# Walking a three-helix face across a methyltransferase surface

The target was a SAM-dependent methyltransferase from Eubacteriales, possibly one domain of a longer protein. Enzymes of this family transfer a methyl group from S-adenosylmethionine to another molecule.

Target sequence: MKLSTRLQMNVSLVPEGARVADIGCDHGYAAIWLVQNQVAEKMIAMDINEGPIARAEEHIRREGLENRIECRRSNGVEKLEPGEVDTLMIAGMGGPLMMDILDARPEVLEKVQTLVLQPQSEIGSVREKLSDFGFELVQEKVCRDEGKFYFAMLAKRSEKAGKRHGYNVPGTGYSTYLIEQRDPVMLAFLLQEKNVYDSILERLAGQESAGARRLEVEQLCKLLEELTGRMK

The binder was a minibinder of 83 residues, and its first three helices supplied most of the contacts.

Starting binder sequence: MTKREGLRRVFELEKRANKGEISEVEALREASHTGLSVEDLVAAFEVFDEKIDEILEMDDPEEIDRLAAALALKILRRQLGVE

Structure prediction before any mutation:
């Protein structure tokens, strides 16, 4: 089975031998891929909506994977029993909802050893929150899929979680991991960000009343120039 | 996302950033992904900066939405007047 670039990025972070709950499973393609490629030992595909569950069940049945992948209608992790899985995959939703899901049932989360997360908003806040849940960020990936940038992170439960900091460039939501790796997609992303903020700054320069706002945008533009320069 | 919805989102992001709930950079990043043009984003920032004390005291979500609606209408009138 072939996955979209975004889904391929997400599944590439799942450790071999994982028992995985896929929260917000959509059509079930990630679960099918993980089992067919012998990455996941067991899968639970979960979604709050009946439509996605029905589509996932149909796809799983057509692939003959009913004995390896269970579908379950659930609001986040509500229907998950502690210890059923060691890995949570949560993708395609905003950061605030994702953090609410992680916070909802501490007894379930405490049995989880690995998080594979693809937040679509407030990504920096998700990175900062990982230590509160007892996890260390160990890897990130970025891809461009149909003109949009997507970010995924691999986090592992760690006794050292409270000692880990600096996942974001200070005062920003930009990944230090991806910048230090000189990831070429991350560079393209930062250049696109810089183009937008350069345009905002140019527009503000034509407005005499925008002093404090202009300074904020100028500082961001200078930071982005520095960050992209370090990556070239 | 409609222009009104994007403008309301920007006002909400700026309000949260002013309260320290998210960073100014994160708020700016999220605002740039609403689909609003740079010109409309700057217009929203101008309104927020001008009315910051008033917006910070808005308890009713509909108050921010009405502000967004008013700005959306102002932008539309300007576009029609330019032809």
């Amino acid at each position: 089975m072939k996955l979209s670039t975004r889904l391929q990025m997400n599944v590439s972070l799942v450790p071999e031998g994982a028992r995985v709950a896929d929260i917000g499973c959509d059509h079930g393609y990630a679960a099918i891929w993980l089992v067919q490629n012998q990455v996941a030992e067991k899968m639970i595909a979960m979604d709050i909506n009946e439509g996605p569950i029905a589509r996932a069940e149909e796809h799983i049945r057509r692939e003959g994977l009913e004995n390896r992948i269970e579908c379950r209608r659930s609001n986040g992790v509500e229907k998950l029993e502690p210890g059923e899985v060691d890995t949570l995959m949560i993708a395609g939703m905003g950061g605030p909802l994702m953090m609410d899901i992680l916070d909802a049932r501490p007894e379930v989360l405490e049995k989880v050893q690995t998080l594979v997360l693809q937040p679509q908003s407030e990504i920096g806040s998700v990175r900062e929150k990982l230590s509160d849940f007892g996890f260390e960020l160990v890897q990130e990936k970025v891809c461009r899929d149909e003109g949009k940038f997507y970010f995924a992170m691999l986090a592992k439960r760690s006794e050292k979680a409270g000692k880990r900091h600096g996942y974001n460039v200070p005062g920003t939501g930009y990944s230090t991991y991806l910048i230090e790796q000189r990831d070429p997609v991350m560079l393209a992303f930062l250049l696109q960000e810089k183009n937008v903020y350069d345009s905002i700054l140019e527009r503000l320069a034509g407005q005499e009343s925008a002093g404090a706002r202009r300074l904020e945008v100028e500082q961001l533009c200078k930071l982005l120039e520095e960050l992209t320069g370090r990556m070239k | 996302m409609t222009k009104r919805e994007g403008l309301r989102r920007v006002f909400e992001l700026e309000k949260r950033a002013n309260k320290g709930e998210i960073s100014e950079v994160e708020a700016l990043r999220e605002a740039s992904h609403t689909g609003l043009s740079v010109e409309d984003l700057v217009a929203a920032f101008e309104v927020f900066d001008e009315k910051i004390d008033e917006i910070l005291e808005m308890d009713d979500p509909e108050e921010i939405d009405r502000l967004a609606a008013a700005l959306a209408l102002k932008i539309l009138r300007r576009q029609l007047g330019v032809e």

The site combined helical and loop surface. Target residues G171, T172, G173 and Y174 formed a loop with exposed backbone. Around it lay acidic residues (E122, E193, E216), basic ones (R203, R213) and greasier ground (V196, Y197, I200, V217, L220). A binder therefore had to match charges, satisfy backbone groups and cover hydrophobic patches all at once.

Every structure and every outcome below was computed, and no measurement has confirmed which way any change in binding really went.

## 1. R9L with F45P

This variant carried two mutations, R9L in helix 1 and F45P in helix 3. Against the starting design, it was predicted to be far weaker, so the start remained the best design so far. Binder R9 had only brushed target E122, while F45 had lain against target R213. The variant could not be placed reliably on the target, so its new contacts could not be read. Proline disrupts helices, which may have mattered at position 45, but the two mutations were not separated.

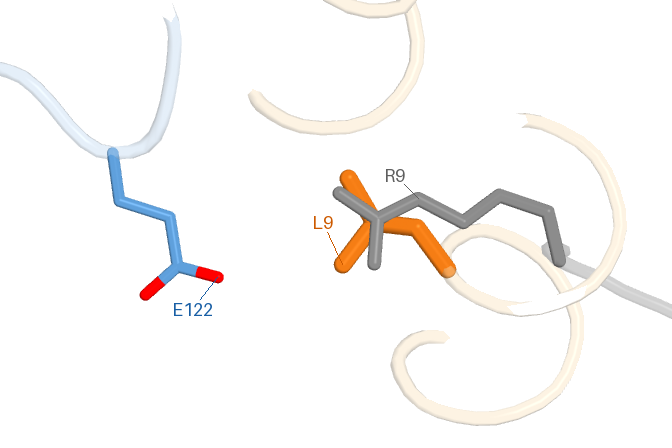
R9L, with the variant laid onto the earlier design's pose and target E122 drawn; the old side chain is gray, the new one orange and the target blue. These views use one predicted model apiece and draw its polar contacts as dashes; the text follows the consensus of the predictions, so the two can differ.

## 2. S23P

S23P changed a loop residue just before helix 2. Computed scoring placed it level with the best design so far, which was kept. The S23 side chain had hydrogen-bonded to the backbone of target G171. P23 could not do so, and only grazed S125, G171 and T172. The likely inference is that this single hydrogen bond contributed little, and that a loop could accommodate proline.

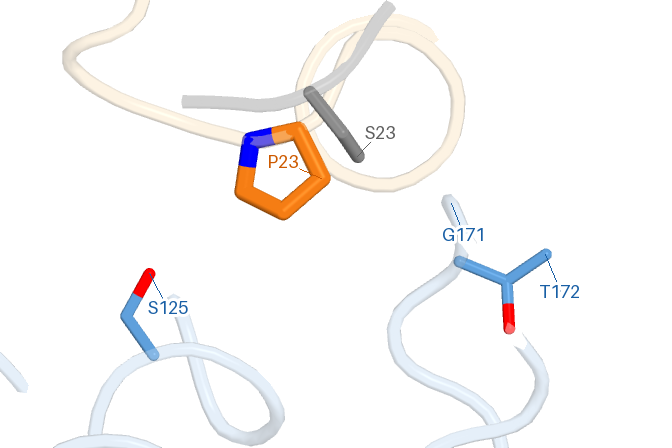
S23P, with target residues S125, G171 and T172.

## 3. F48L

F48L swapped one hydrophobic side chain for a smaller one in helix 3. When it was introduced, predicted binding to the target improved, and the variant became the best design so far. Position 48 itself hardly changed, since both F48 and L48 made only slight contact with target R213. Elsewhere, binder E24 gained a salt bridge with R213 and R29 a hydrogen bond to Y174, while E26 lost its hydrogen bond to S125. The gains may have helped, but the local contacts did not explain the result.

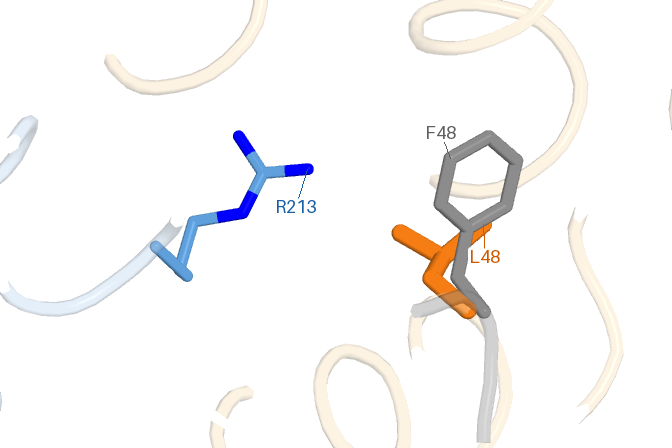
F48L, with target residue R213.

## 4. R29Q

R29Q replaced a long, charged side chain in helix 2 with a shorter, neutral, polar one. For this variant, binding was expected to be stronger than that of the best design so far, and it took over that place. R29 had hydrogen-bonded to the backbone of target T172 and G173 and to Y174, and had formed a salt bridge with E193. Q29 kept the bond to the G173 backbone and rested against T172. Binder H33 now lay against E193, but S23 and V25 lost contacts. On paper more was lost than gained, so the contacts did not explain the improvement.

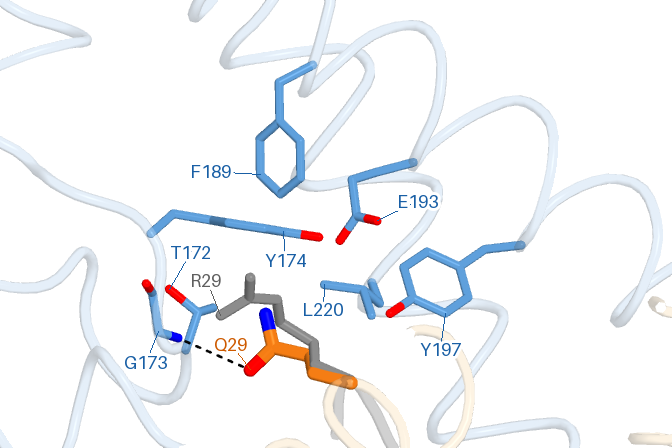
R29Q, with target residues T172, G173, Y174, F189, E193, Y197 and L220.

## 5. R16K

R16K exchanged one positively charged side chain for another in helix 1. With it in place, the binder appeared in the predictions to match the best design so far, which was not replaced. R16 had formed a salt bridge with target E122, and K16 formed one too. Keeping the positive charge was probably what mattered here. Small contacts regained by S23, V25 and E26 brought no predicted benefit.

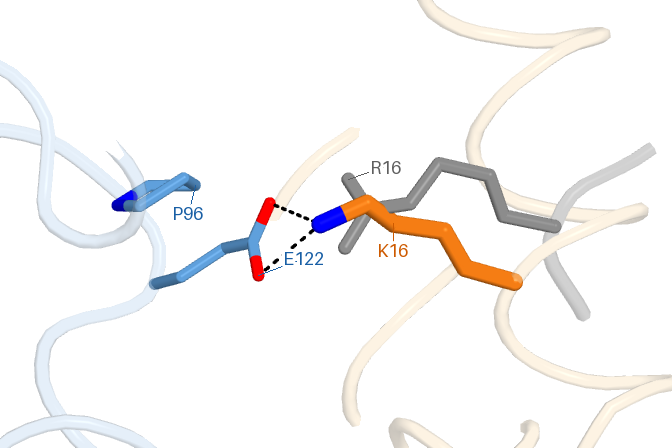
R16K, with target residues P96 and E122.

## 6. I22H with E46D

This variant paired I22H, in the loop before helix 2, with E46D in helix 3. Compared with the best design so far, it was predicted to be far weaker, and it was set aside. I22 had made no lasting contact with the target, whereas E46 had hydrogen-bonded to and rested against target Q207. The model gave no dependable placement for the variant. The contacts could not show which mutation was responsible.

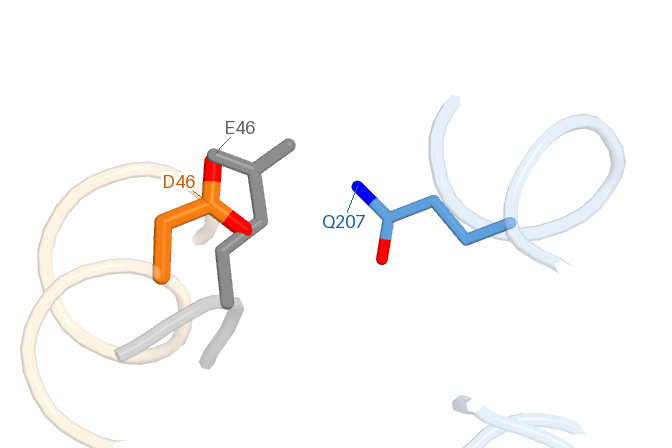
E46D, with the variant laid onto the earlier design's pose and target Q207 drawn.

## 7. E30D

E30D shortened an acidic side chain in helix 2 while keeping its charge. Computed scoring placed it below the best design so far, which stood. The E30 side chain had hydrogen-bonded to the backbone of target E122 and lain against that residue. D30 scarcely reached it. The shorter side chain probably gave up that contact, and new contacts from S23, V25 and E26 did not make up for it.

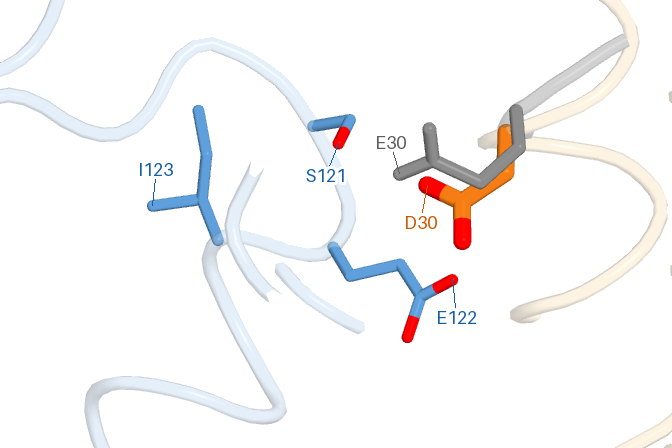
E30D, with target residues S121, E122 and I123.

## 8. E30R with L48P

Here E30R reversed a charge in helix 2, and L48P put a proline into helix 3. With both introduced, predicted binding was greatly weakened, and the variant was not carried forward. E30 had been held to the backbone of target E122, while L48 had only skimmed R213. No trustworthy placement emerged. Proline in the middle of a helix is a plausible cause, but E30R could have contributed as well.

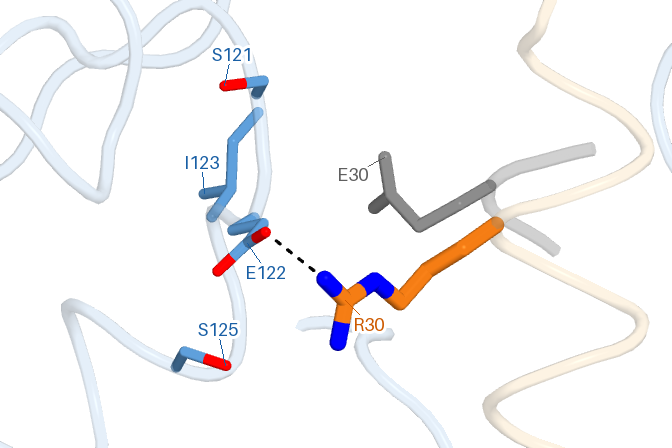
E30R, with target residues S121, E122, I123 and S125.

## 9. L48D

L48D put a charged side chain where helix 3 had carried a hydrophobic one. For this variant, binding was expected to be far weaker than that of the best design so far, which was retained. L48 had made only glancing contact with target R213, and D48 had no stable contact at all. The whole pose shifted, and neighboring binder residue D49 lost its salt bridge with R213. Position 48 probably needed a hydrophobic side chain more for the binder's own packing than for touching the target.

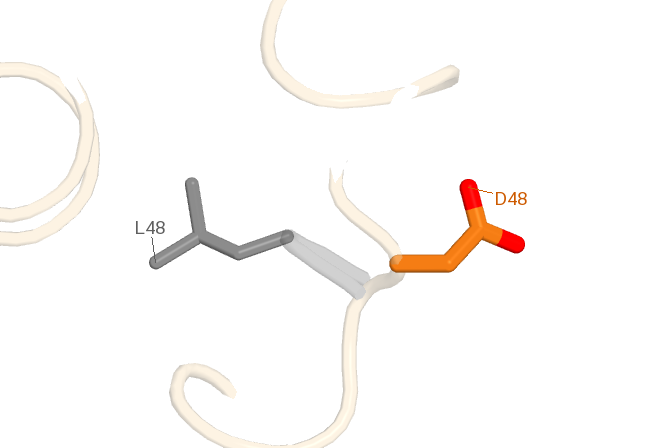
L48D, with the old binder laid onto the new pose; no target residue is close enough to be drawn.

## 10. Q29A

Q29A removed the polar end of the side chain at position 29 in helix 2. With it in place, the binder appeared in the predictions to underperform the best design so far, which kept its place. Q29 had rested against target T172 and hydrogen-bonded to the G173 backbone. A29 only skirted Y174, E193, Y197 and L220. Alanine's small, nonpolar side chain could not make that hydrogen bond, a likely reason for the loss. Binder residues S32 and H33 also lost contacts, although L28 and S23 gained some.

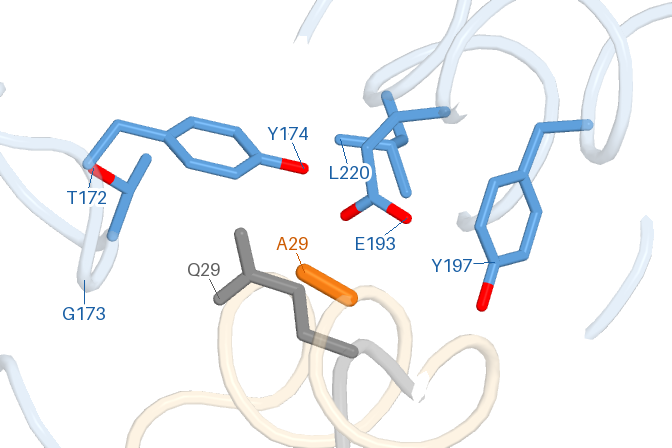
Q29A, with target residues T172, G173, Y174, E193, Y197 and L220.

## 11. E24Y

E24Y replaced an acidic side chain in helix 2 with a large aromatic one. Compared with the best design so far, it was predicted to be far weaker, and it was dropped. E24 had lain against target E216, a residue of like charge, so removing the repulsion might have seemed helpful. Y24 still rested against E216, and S23, V25 and E26 even gained contacts. The listed contacts did not explain so large a drop.

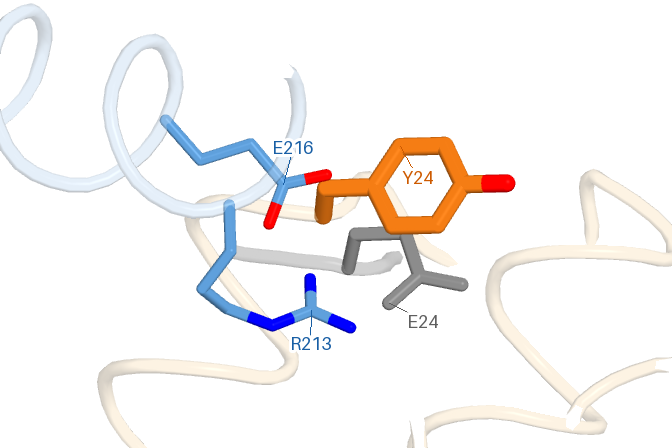
E24Y, with target residues R213 and E216.

## 12. R9P

R9P placed a proline in helix 1 and removed a positive charge. Computed scoring put it far below the best design so far, which was unchanged. In that design, R9 had formed a salt bridge with target E122. The variant had no reliable placement from which to read contacts. Loss of the charge, disruption of the helix, or both could have been responsible.

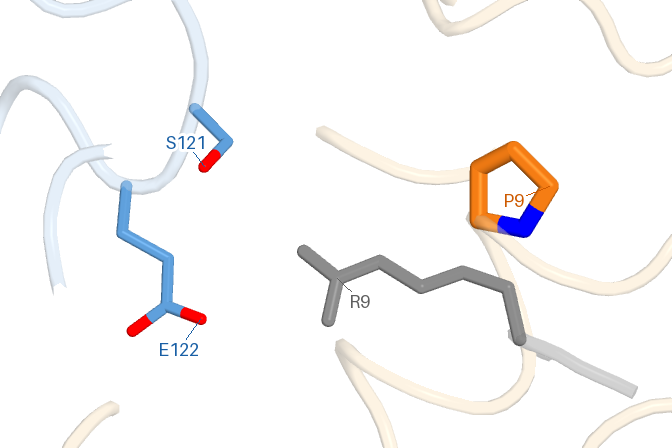
R9P, with the variant laid onto the earlier design's pose and target residues S121 and E122 drawn.

## 13. E26L with E39D

This variant combined E26L in helix 2 with E39D in helix 3. With both introduced, predicted binding improved, and the variant became the best design so far. E26 had just touched target S125, and L26 made similarly light contact with S125 and G173. E39 had barely met target R203, whereas D39 formed a salt bridge with it. Binder Q29 also gained a hydrogen bond to Y174. The new salt bridge was the clearest local gain, but the two mutations were never tested apart.

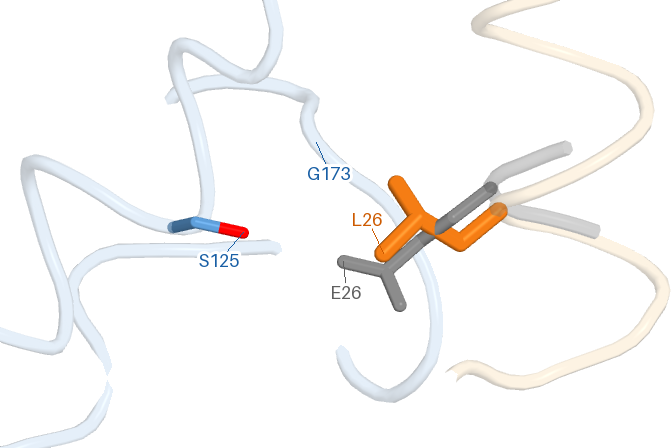
E26L, with target residues S125 and G173.

## 14. H33N with V38I

H33N changed a polar residue in helix 2, and V38I enlarged a hydrophobic one in helix 3. For this variant, binding was expected to be far weaker than that of the best design so far, which stayed in place. H33 had hydrogen-bonded to target E193, but the N33 side chain bonded to the backbone of Q120 instead. V38 had lain against S199, I200 and R203, and I38 met V196 and S199. The pose shifted, and Q29 lost its bond to Y174. The blame could not be divided between the two mutations.

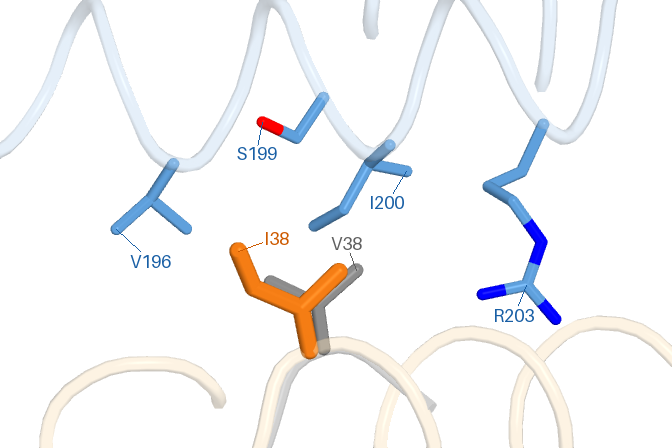
V38I, with target residues V196, S199, I200 and R203.

## 15. D49N

D49N removed a negative charge from helix 3 while barely changing the side chain's size. With it in place, the binder appeared in the predictions to match the best design so far, which was kept. D49 had formed a salt bridge with target R213. The N49 side chain hydrogen-bonded to the backbone of S209 instead. That new bond may have offset the lost salt bridge.

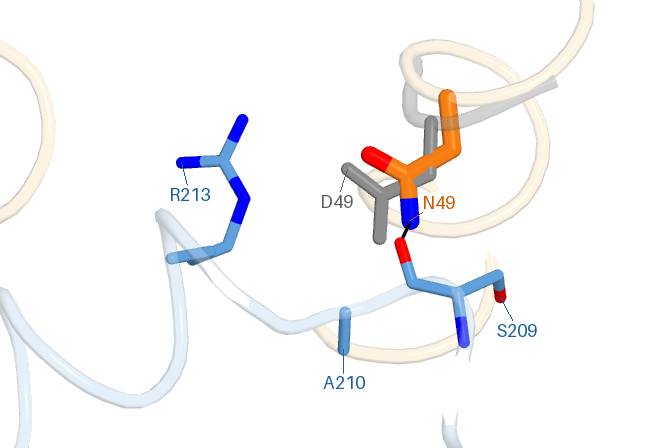
D49N, with target residues S209, A210 and R213.

## 16. E46D

E46D, now tested alone, shortened an acidic side chain in helix 3. Compared with the best design so far, it was predicted to be equivalent, and it did not replace it. E46 had hydrogen-bonded to target Q207 and rested against it, while D46 made only faint contact. That interaction was probably worth little. The result also cast suspicion on I22H in the earlier pair, though the two tests used different backgrounds.

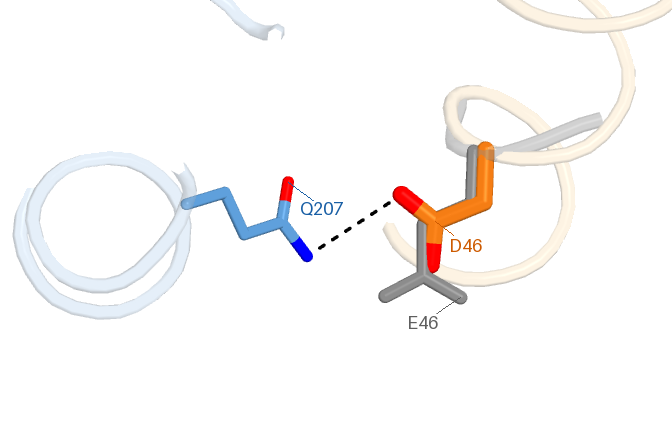
E46D, with target residue Q207.

## 17. H33K

H33K put a long, positively charged side chain in helix 2. Computed scoring placed it far below the best design so far, which again stood. H33 had hydrogen-bonded to target E193 and lain against it. K33 merely brushed I123, although its charge was opposite to that of E193. Complementary charge was apparently not enough without the contact H33 had made.

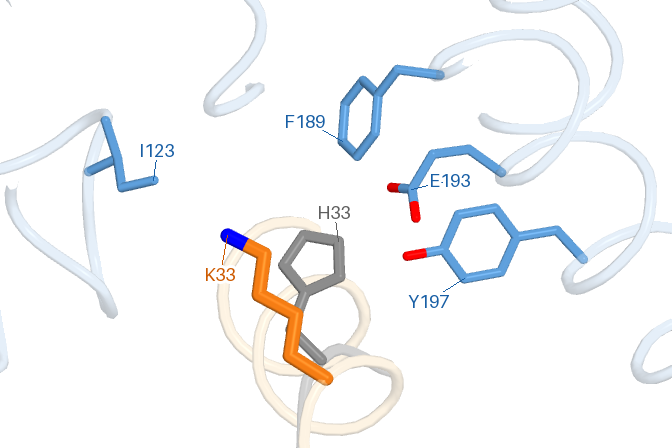
H33K, with target residues I123, F189, E193 and Y197.

## The final design

The overall best was the variant from trial 13, which carried F48L, R29Q, E26L and E39D. It was predicted to bind far better than the starting design, with a confidently modelled interface.

Final binder sequence: MTKREGLRRVFELEKRANKGEISEVLALQEASHTGLSVDDLVAAFEVLDEKIDEILEMDDPEEIDRLAAALALKILRRQLGVE

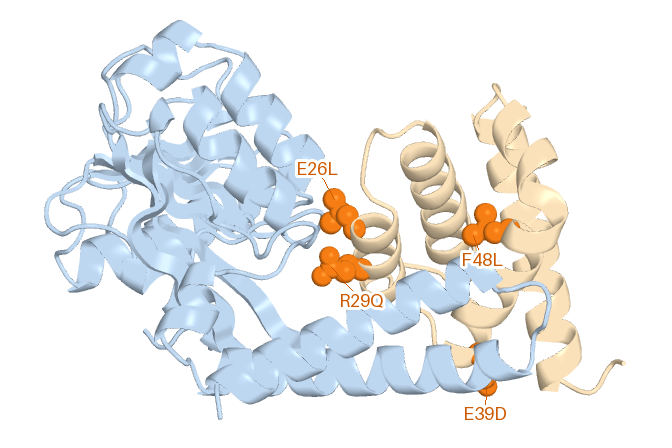
The whole final complex, with the target in pale blue, the binder in pale orange and the side chains that differ from the start as orange spheres.

## What this target wants from a binder

Facing target E122, the predictions favored positive charge from helix 1. Position 16 accepted arginine or lysine. Position 9 was best left as arginine, though both replacements there came with a proline, at position 9 or elsewhere.

Helix 2 was the most demanding part. Position 29 favored a neutral, polar side chain able to reach the G173 backbone: glutamine outscored both arginine and alanine. Position 30 favored glutamate's full length, and position 33 favored histidine beside E193. Position 24 favored glutamate over tyrosine, for reasons the contacts left open.

On helix 3, position 48 favored a hydrophobic side chain, with leucine ahead of phenylalanine and aspartate strongly disfavored. Aspartate at 39, facing R203, and leucine at 26 arrived together, so their separate value is unknown. Valine at 38 looked the safer choice, but isoleucine was tested only alongside H33N. Positions 23, 46 and 49 tolerated the changes tried, despite losing visible contacts.

The predictions advised against proline within the helices, although no test isolated its effect from everything else. They also advised against judging a mutation by counting its contacts: R29Q lost several and was still predicted to be better.